Biochemist: The target is protein MIX23 from Patellogastropoda, possibly just one domain of it, and the binder is a 93-residue minibinder.

Target: MRLMDDRIIYALNTSIPTESFTNKVNPATECEKLYREMLKEHESRQVVIKKCITEVSQKVNALKDQRAKDEDDMTVYKNLRKEQKMLHLMQNELNVEEVLKDRSYRTFDEKCRRVYTIPKLNV

Starting binder: GSSSSASSSDSILKAIIKLQKSQFEEVVKEADAGIMDYDDAIDFLDIIIRNFKYLVNLINAFGPVSKEAQEAAKELLQKMKDYREEVAKKKAQ

Predicted complex (target, then binder):
């Protein structure tokens, strides 16, 4: 589930040498490839996490409605508490994904800025 | 007091340690109070432990972190694993 972030950081640390890349395959092409892959992976992970948050939020709302109709139902109460804690964990995972995205971009920039400029939007 | 030597990787790890510790302590409080059953506690602990292990490994790959932050991360991870094992033993009784 989190193997993709490890793969990106590993690739940045192993595929983009600091000094001797002039004797290798085109470093600008490797940096562009890593940027595109990094962008795709983070976007994909963010979509999945946001979808999970939406689904759990809908369950929480449905359980709140059920609890309002029957406050004595202990099964509904226990399920509501469980789903609320799951929502909290998923929201924290989204916060973590933003931290990982920001750090990955900064690491990429530190290693690739000499040979690759992140694309501006061109018409 | 002022500090002028923390790296961005170090600051990120310290923030993550604080976040994950808060999540862990909430599970401990509810499980010990009998509010959360042991099956649910184990499920949440497994999520928290996997997330934390992944984050520590990833941040260490970004660059150096202080020995203080590394030891705090190791201590928290060990505490979470020990508590998860305690709950698993209590469930099996």
């Amino acid at each position: 589930m989190r193997l993709m972030d490890d793969r990106i950081i590993y690739a940045l640390n192993t595929s983009i040498p600091t000094e001797s890349f002039t004797n290798k395959v085109n470093p600008a092409t490797e940096c562009e490839k890593l940027y595109r892959e990094m962008l795709k992976e983070h976007e994909s992970r963010q979509v999945v996490i946001k979808k999970c948050i939406t689904e759990v939020s809908q369950k929480v709302n449905a359980l709140k409605d059920q609890r309002a109709k029957d406050e004595d139902d202990m099964t509904v109460y226990k399920n509501l508490r469980k789903e609320q804690k799951m929502l909290h964990l998923m929201q924290n995972e989204l916060n973590v994904e933003e931290v990982l995205k920001d750090r990955s971009y900064r690491t990429f920039d530190e290693k690739c800025r000499r040979v690759y400029t992140i694309p501006k939007l061109n018409v | 007091g002022s500090s002028s030597s923390a790296s961005s990787s170090d600051s990120i790890l310290k923030a993550i340690i604080k976040l994950q510790k808060s999540q862990f302590e909430e599970v401990v409080k509810e499980a010990d109070a009998g509010i959360m059953d042991y099956d649910d506690a184990i499920d949440f602990l497994d999520i928290i432990i996997r997330n934390f292990k992944y984050l520590v490994n990833l941040i260490n790959a970004f660059g150096p972190v202080s020995k203080e932050a590394q030891e705090a991360a190791k201590e928290l991870l060990q505490k979470m694993k020990d508590y998860r094992e305690e709950v698993a033993k209590k469930k099996a009784q």

What is the site like?

Structural biologist: It is helical, running from the target's basic Arg81, Lys82 and Lys85, past hydrophobic Leu89, Val96 and Leu100, to Arg103. The binder's first two helices lie against it. All structures and binding effects here are computed, with none tested experimentally.

Biochemist: Does changing the binder's glutamate 26 to proline and phenylalanine 62 to histidine compromise binding?

Structural biologist: Yes, severely, by prediction. Glu26 in helix 1 pairs with target Lys85, and Phe62 in helix 2 rests against target Ile9 and Arg103. Proline removes a charge and may distort the helix, while histidine is more polar. The variant has no reliable placement, and neither substitution can be singled out.

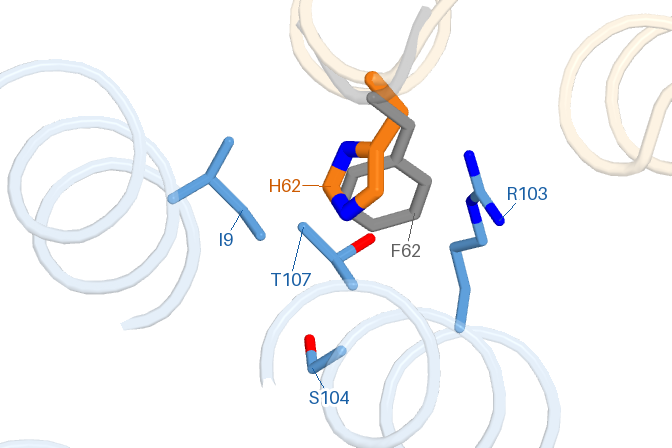
Phenylalanine 62 to histidine on the earlier pose, near target Ile9 and Arg103, with the old side chain gray, the new orange and target residues blue. In every panel, a dashed line is a polar contact in that particular model; a bond that most other predictions lack is treated as absent in the text.

Biochemist: After phenylalanine 62 to threonine alone, does it bind more or less avidly?

Structural biologist: Less avidly, the prediction suggests. The pose is uncertain, but small, polar threonine probably covers target Ile9 and Arg103 poorly.

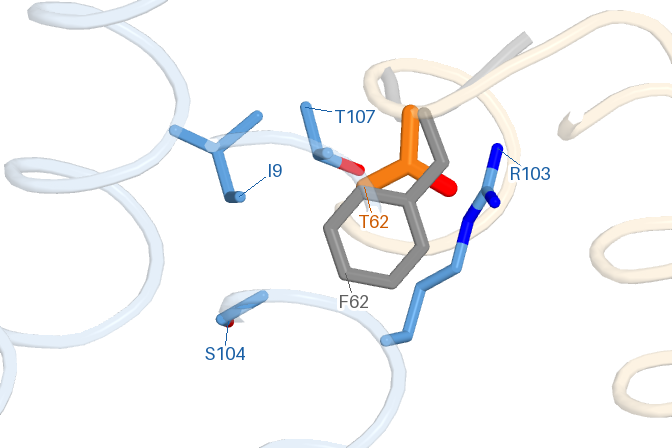
Phenylalanine 62 to threonine on the earlier pose, near target Ile9 and Arg103.

Biochemist: Which direction does binding move with tyrosine 54 to phenylalanine?

Structural biologist: Downward, as modeled. Tyr54 in helix 2 touches target Arg2, Asp5 and Leu100 and hydrogen-bonds to Asp5. Losing the hydroxyl may be the cost, though no dependable pose confirms it.

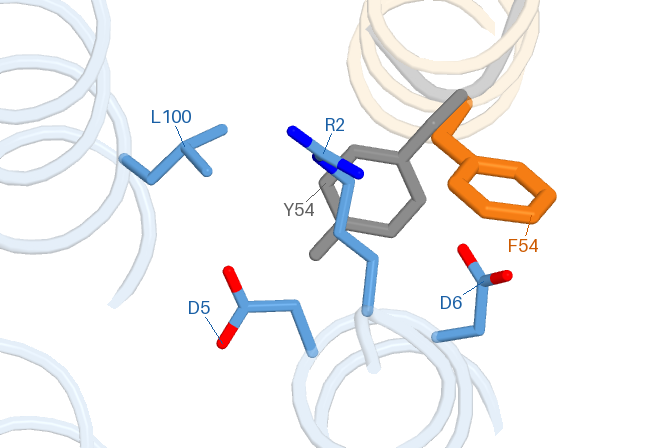
Tyrosine 54 to phenylalanine on the earlier pose, near target Arg2, Asp5 and Leu100.

Biochemist: Does phenylalanine 44 to lysine compromise binding?

Structural biologist: Yes, the predicted loss is large. Phe44 in helix 2 nestles among target Lys82, Lys85, Met86 and Leu89. The new pose is unresolved, but lysine presumably trades hydrophobic contact for repulsion from those lysines.

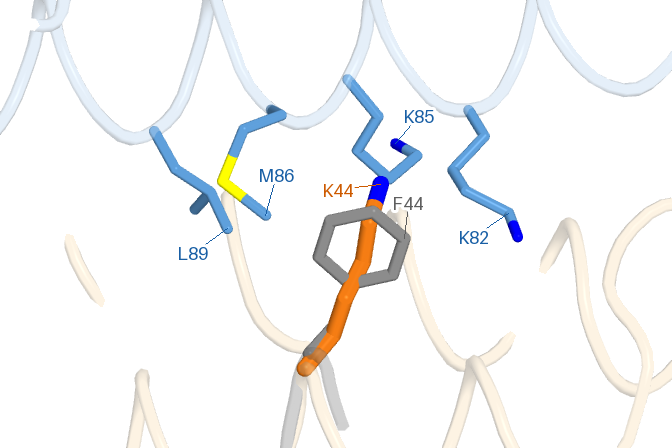
Phenylalanine 44 to lysine on the earlier pose, near target Lys82, Lys85, Met86 and Leu89.

Biochemist: More or less avid with phenylalanine 44 to tyrosine?

Structural biologist: Less avid, by prediction, with no trustworthy pose. The ring remains, but its hydroxyl may fit poorly beside target Met86 and Leu89 in this arrangement.

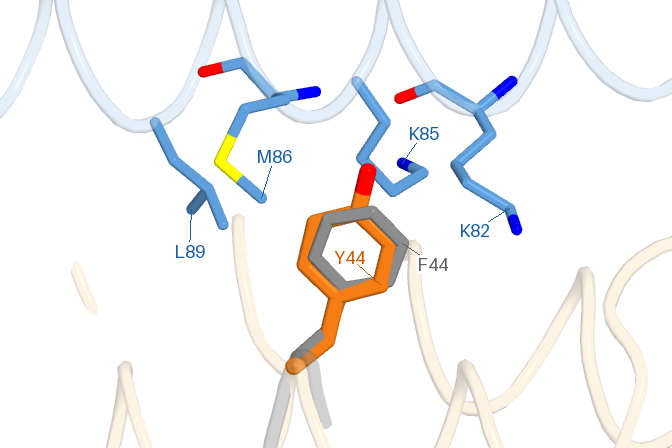
Phenylalanine 44 to tyrosine on the earlier pose, near target Met86 and Leu89.

Biochemist: Where does binding go with glutamine 23 to isoleucine plus leucine 58 to phenylalanine?

Structural biologist: Sharply downward, as computed. Gln23 in helix 1 meets target Leu89, and Leu58 in helix 2 meets target Asp5, Ile9 and Leu100. Branching at 23 or bulk at 58 could interfere, but the pose is unsettled and their effects are inseparable.

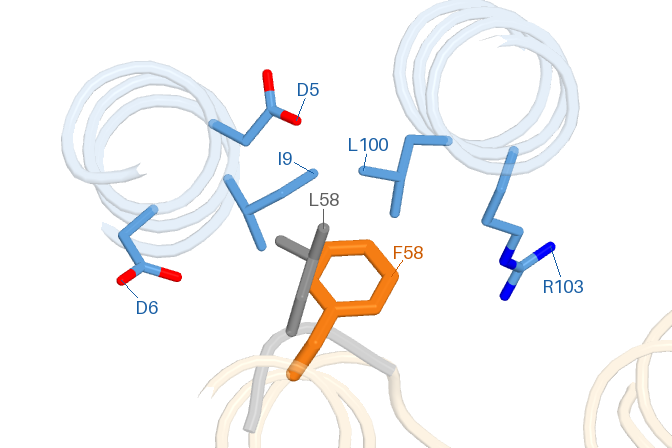
Leucine 58 to phenylalanine on the earlier pose, near target Asp5, Ile9 and Leu100.

Biochemist: Does glutamine 23 to phenylalanine compromise binding?

Structural biologist: No, it's a large predicted improvement and becomes the running best. The ring keeps target Leu89 and adds Lys85, plausibly burying more nonpolar surface. The binder also shifts: its Ile12 reaches target Val99, and its Asn51 hydrogen-bonds to target Glu93. Binder Tyr54 leaves target Arg2 and Asp5 for Ile16, so its earlier hydrogen bond appears dispensable here.

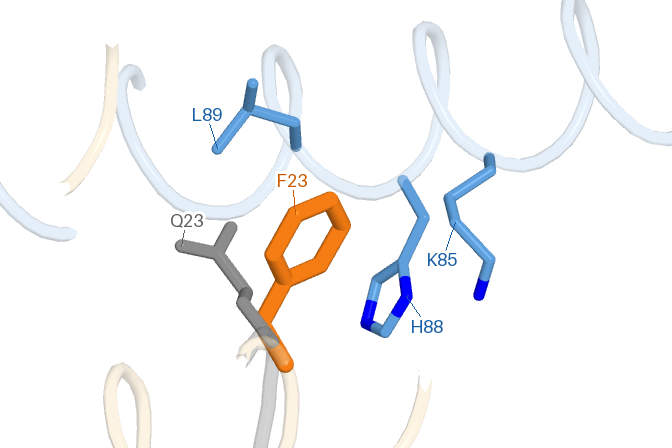
Glutamine 23 to phenylalanine near target Lys85 and Leu89, with the old binder laid onto the new pose.

Biochemist: After serine 2 to asparagine, is binding more or less avid?

Structural biologist: Apparently neither; predicted binding looks unchanged. Neither side chain makes lasting target contact from this loop. The pose shifts, parting binder Tyr54 from target Ile16, and Ser2 stays.

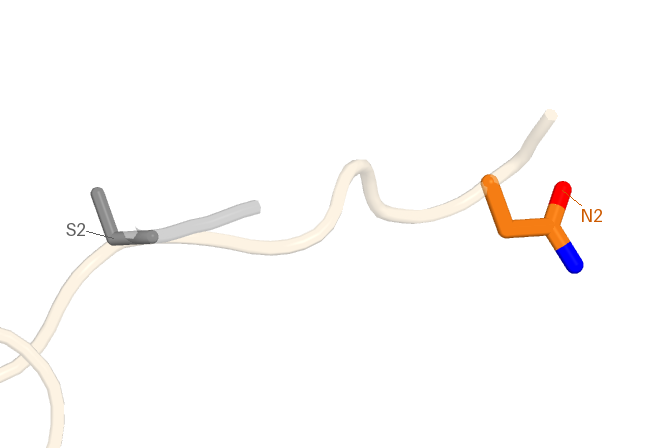
Serine 2 to asparagine, with the old binder laid onto the new pose and no target residue close enough to draw.

Biochemist: Which way does phenylalanine 44 to tyrosine move binding now?

Structural biologist: Nowhere; the prediction stays flat. In a different pose, tyrosine gives up target Lys82, Met86 and Leu89, lies against Gln84, Lys85 and His88, and hydrogen-bonds to the Gln84 backbone. Those partners may compensate, so its effect seems to depend on context. Phe44 stays.

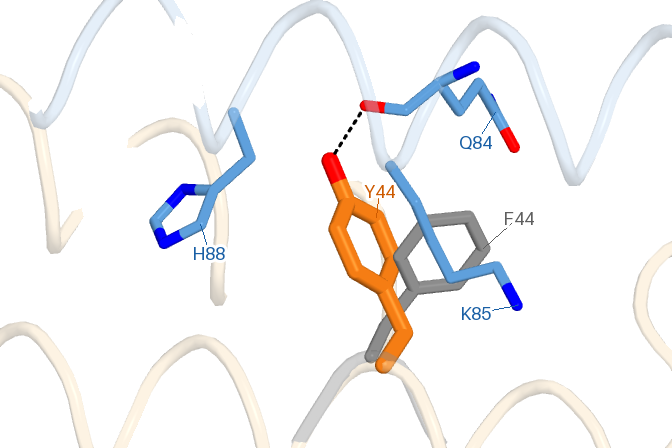
Phenylalanine 44 to tyrosine near target Gln84, Lys85 and His88, with the old binder laid onto the new pose.

Biochemist: Does aspartate 40 to asparagine with glycine 63 to valine compromise binding?

Structural biologist: Yes, heavily, the prediction says. Position 40 in helix 2 loses its salt bridge to target Lys82, instead touching Arg81 and hydrogen-bonding to Lys85 in a different pose. Loop position 63 goes from grazing target Arg103 to contacting Arg106. Either lost charge or lost backbone flexibility could be responsible.

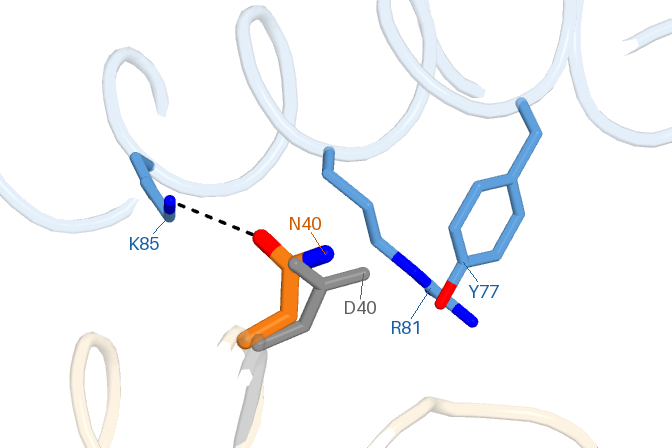
Aspartate 40 to asparagine near target Arg81 and Lys85, with the old binder laid onto the new pose.

Biochemist: Is binding more or less avid after glutamate 30 to glutamine?

Structural biologist: Much less avid, as modeled. Glu30 in helix 1 forms salt bridges with target Arg81 and Lys85. Glutamine is similar in size but neutral, which implicates charge, although the variant cannot be placed with confidence.

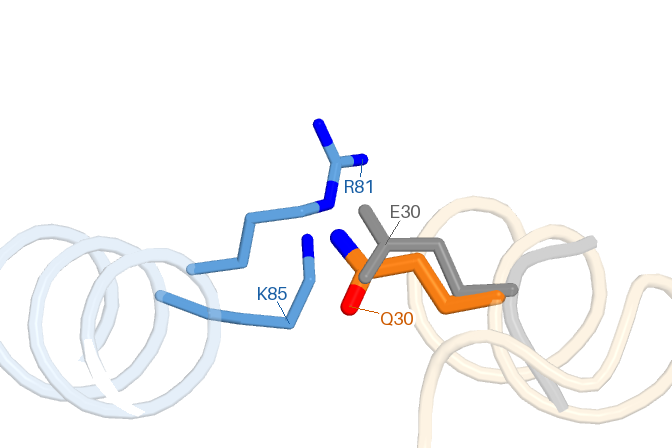
Glutamate 30 to glutamine on the earlier pose, near target Arg81 and Lys85.

Biochemist: Which direction with leucine 55 to arginine?

Structural biologist: Upward, by prediction, giving a new running best. Leu55 in helix 2 touches target Val96. Arginine keeps that, adds Glu93 and Leu100, forms salt bridges with Glu93 and Glu97, and hydrogen-bonds to the Glu93 backbone. Binder Asn51 also settles against Glu93. These gains apparently outweigh the like charge of target Arg45 nearby.

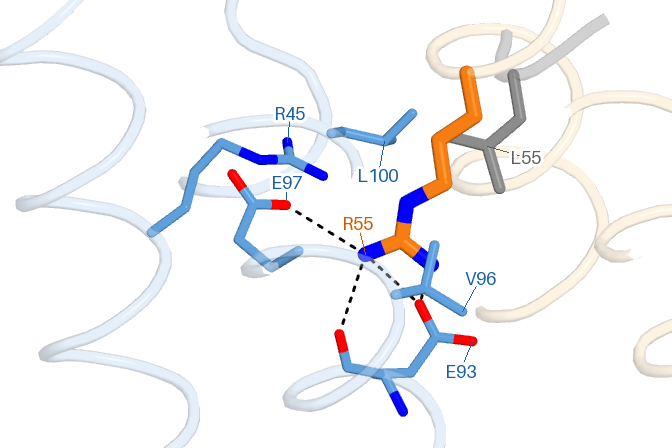
Leucine 55 to arginine near target Arg45, Glu93, Val96, Glu97 and Leu100.

Biochemist: Does asparagine 51 to methionine compromise binding?

Structural biologist: Yes, it is predicted to. Methionine reaches from helix 2 to target Leu12, Leu89 and Glu93 but forfeits the Glu93 hydrogen bond, and binder Ile47 loses target Leu89. Extra hydrophobic contact seems a poor exchange.

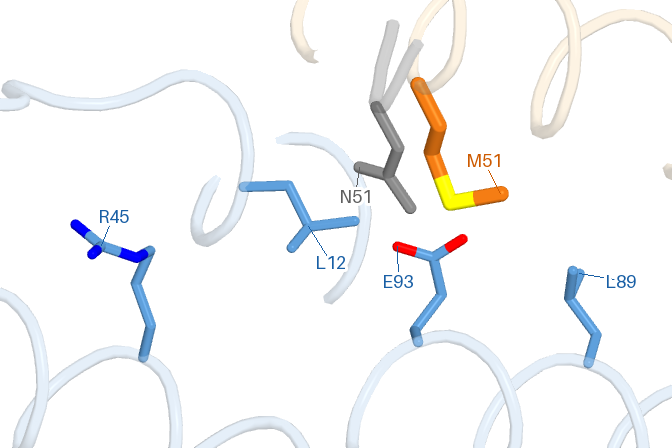
Asparagine 51 to methionine near target Leu12, Leu89 and Glu93.

Biochemist: More or less avid after leucine 19 to serine with phenylalanine 62 to leucine?

Structural biologist: More avid, the prediction suggests, and both enter the running best. Position 19 in helix 1 now only brushes target Asn92. Leu62 keeps target Arg103, Ser104 and Thr107, which Phe62 touches in this pose, but drops Leu100. Binder Ile47 loses target Leu89. These contacts don't explain the gain, and neither substitution can take sole credit.

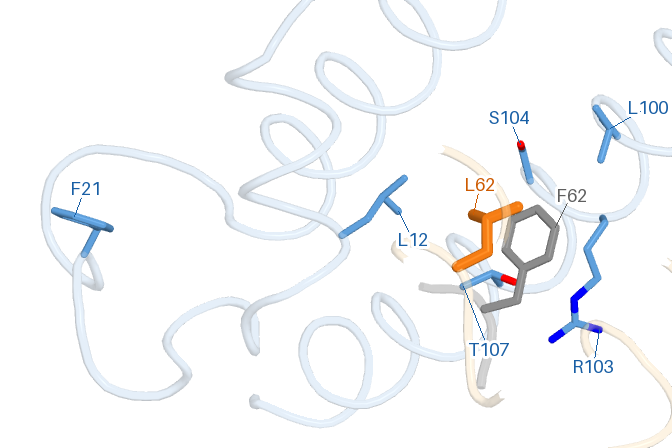
Phenylalanine 62 to leucine near target Leu100, Arg103, Ser104 and Thr107.

Biochemist: Where does serine 8 to alanine take binding?

Structural biologist: Nowhere, as computed. Alanine in helix 1 sits closer against target Arg103, but binder Ser9 loses its hydrogen bond to that arginine. The effects may cancel, and Ser8 stays.

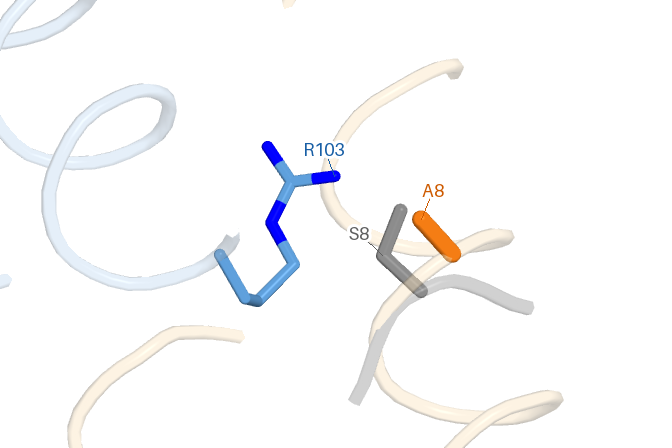
Serine 8 to alanine beside target Arg103.

Biochemist: Does alanine 61 to lysine compromise binding?

Structural biologist: Yes, predicted binding weakens. Ala61 in helix 2 touches target Ile9, whereas lysine finds no stable partner. The binder shifts, and its Leu62 backbone hydrogen-bonds to target Thr107. Binder Arg55 moves away from target Arg45 but also stops resting against Glu93. A long, charged side chain probably fits badly here.

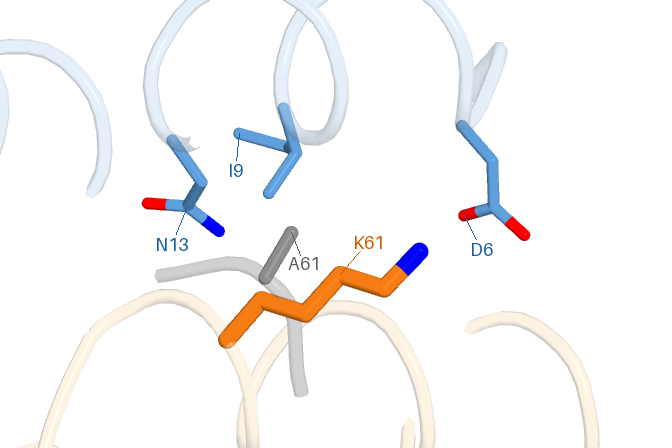
Alanine 61 to lysine near target Asp6, Ile9 and Asn13.

Biochemist: After asparagine 51 to leucine, more or less avid?

Structural biologist: Less avid, by prediction. Leucine touches target Ile8 and Glu93 but, like methionine, cannot supply the hydrogen bond. In the shifted pose, binder Tyr54 and Leu62 gain hydrogen bonds to target Arg45 and Thr107, while binder Phe44 and Arg55 lose packing with target Leu89 and Glu93, respectively. Position 51 appears to need its polar group.

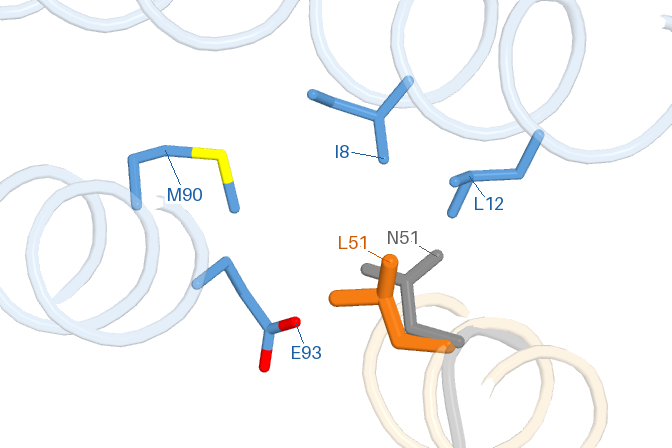
Asparagine 51 to leucine near target Ile8 and Glu93, with the old binder laid onto the new pose.

Biochemist: Which direction with aspartate 37 to glutamate?

Structural biologist: The prediction stays flat. The longer loop residue forms a salt bridge with target Lys78, where aspartate has no steady partner. Perhaps it is too exposed to add much. Asp37 stays.

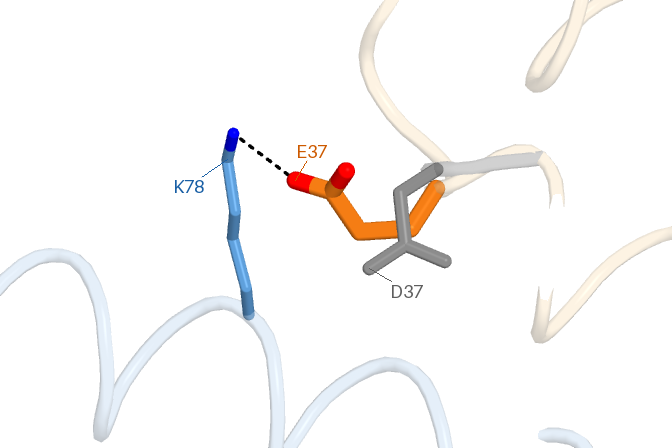
Aspartate 37 to glutamate beside target Lys78, with the old binder laid onto the new pose.

Biochemist: Does glutamate 30 to aspartate with asparagine 51 to leucine compromise binding?

Structural biologist: Yes, as modeled. Asp30 keeps the salt bridges to target Arg81 and Lys85, while Leu51 contacts target Ile8, Leu12, Leu89 and Glu93 without the hydrogen bond. The pose shifts, gaining contacts with target Asp5, Ile9 and Lys78, but binder Glu26, Phe44 and Ile47 lose target Lys85, Leu89 and Met86, respectively. Leu51 alone is already unfavorable, so Asp30 need not be at fault.

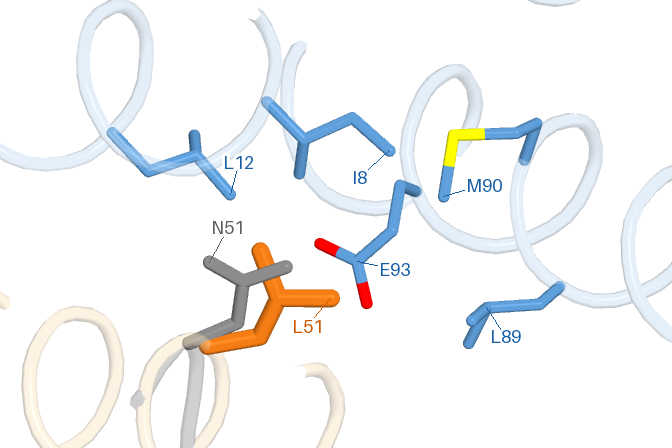
Asparagine 51 to leucine near target Ile8, Leu12, Leu89 and Glu93, with the old binder laid onto the new pose.

Biochemist: Which design is best overall?

Structural biologist: The one carrying Ser19, Phe23, Arg55 and Leu62. Its predicted binding is far better than the start's, with a confidently modeled interface.

Final binder: GSSSSASSSDSILKAIIKSQKSFFEEVVKEADAGIMDYDDAIDFLDIIIRNFKYRVNLINALGPVSKEAQEAAKELLQKMKDYREEVAKKKAQ

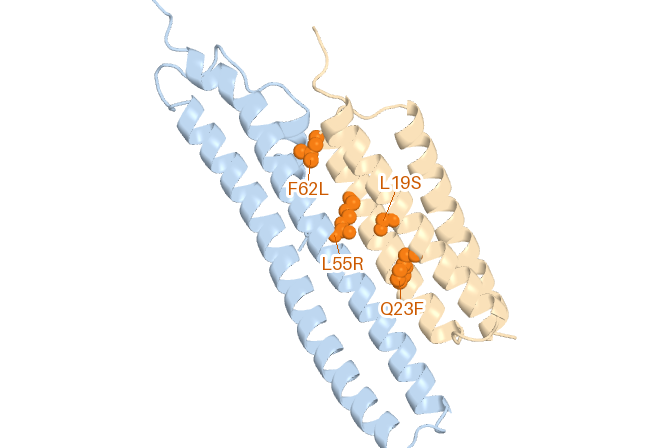
The final complex, with the target pale blue, the binder pale orange and side chains that differ from the start as orange spheres.

Biochemist: What does this target want from a binder?

Structural biologist: The predictions favor acidic residues facing the target's Arg81, Lys82 and Lys85, most clearly binder Glu30, accompanied by Glu26, Asp40 and Asp43. They favor aromatic rings at binder positions 23 and 44 around target Leu89. Target Glu93 suits a hydrogen-bonding Asn51 and, together with Glu97, a long, basic Arg55. Farther along, the modeled interface uses hydrophobic binder Ile12, Ile16, Leu58, Ile59 and Leu62 against the target's stretch from Val96 to Thr107, with small Ala61 against target Ile9. The predictions argue against neutralizing binder position 30, lysine at 44 or 61, threonine at 62, and swapping the hydrogen bond at 51 for hydrophobic bulk.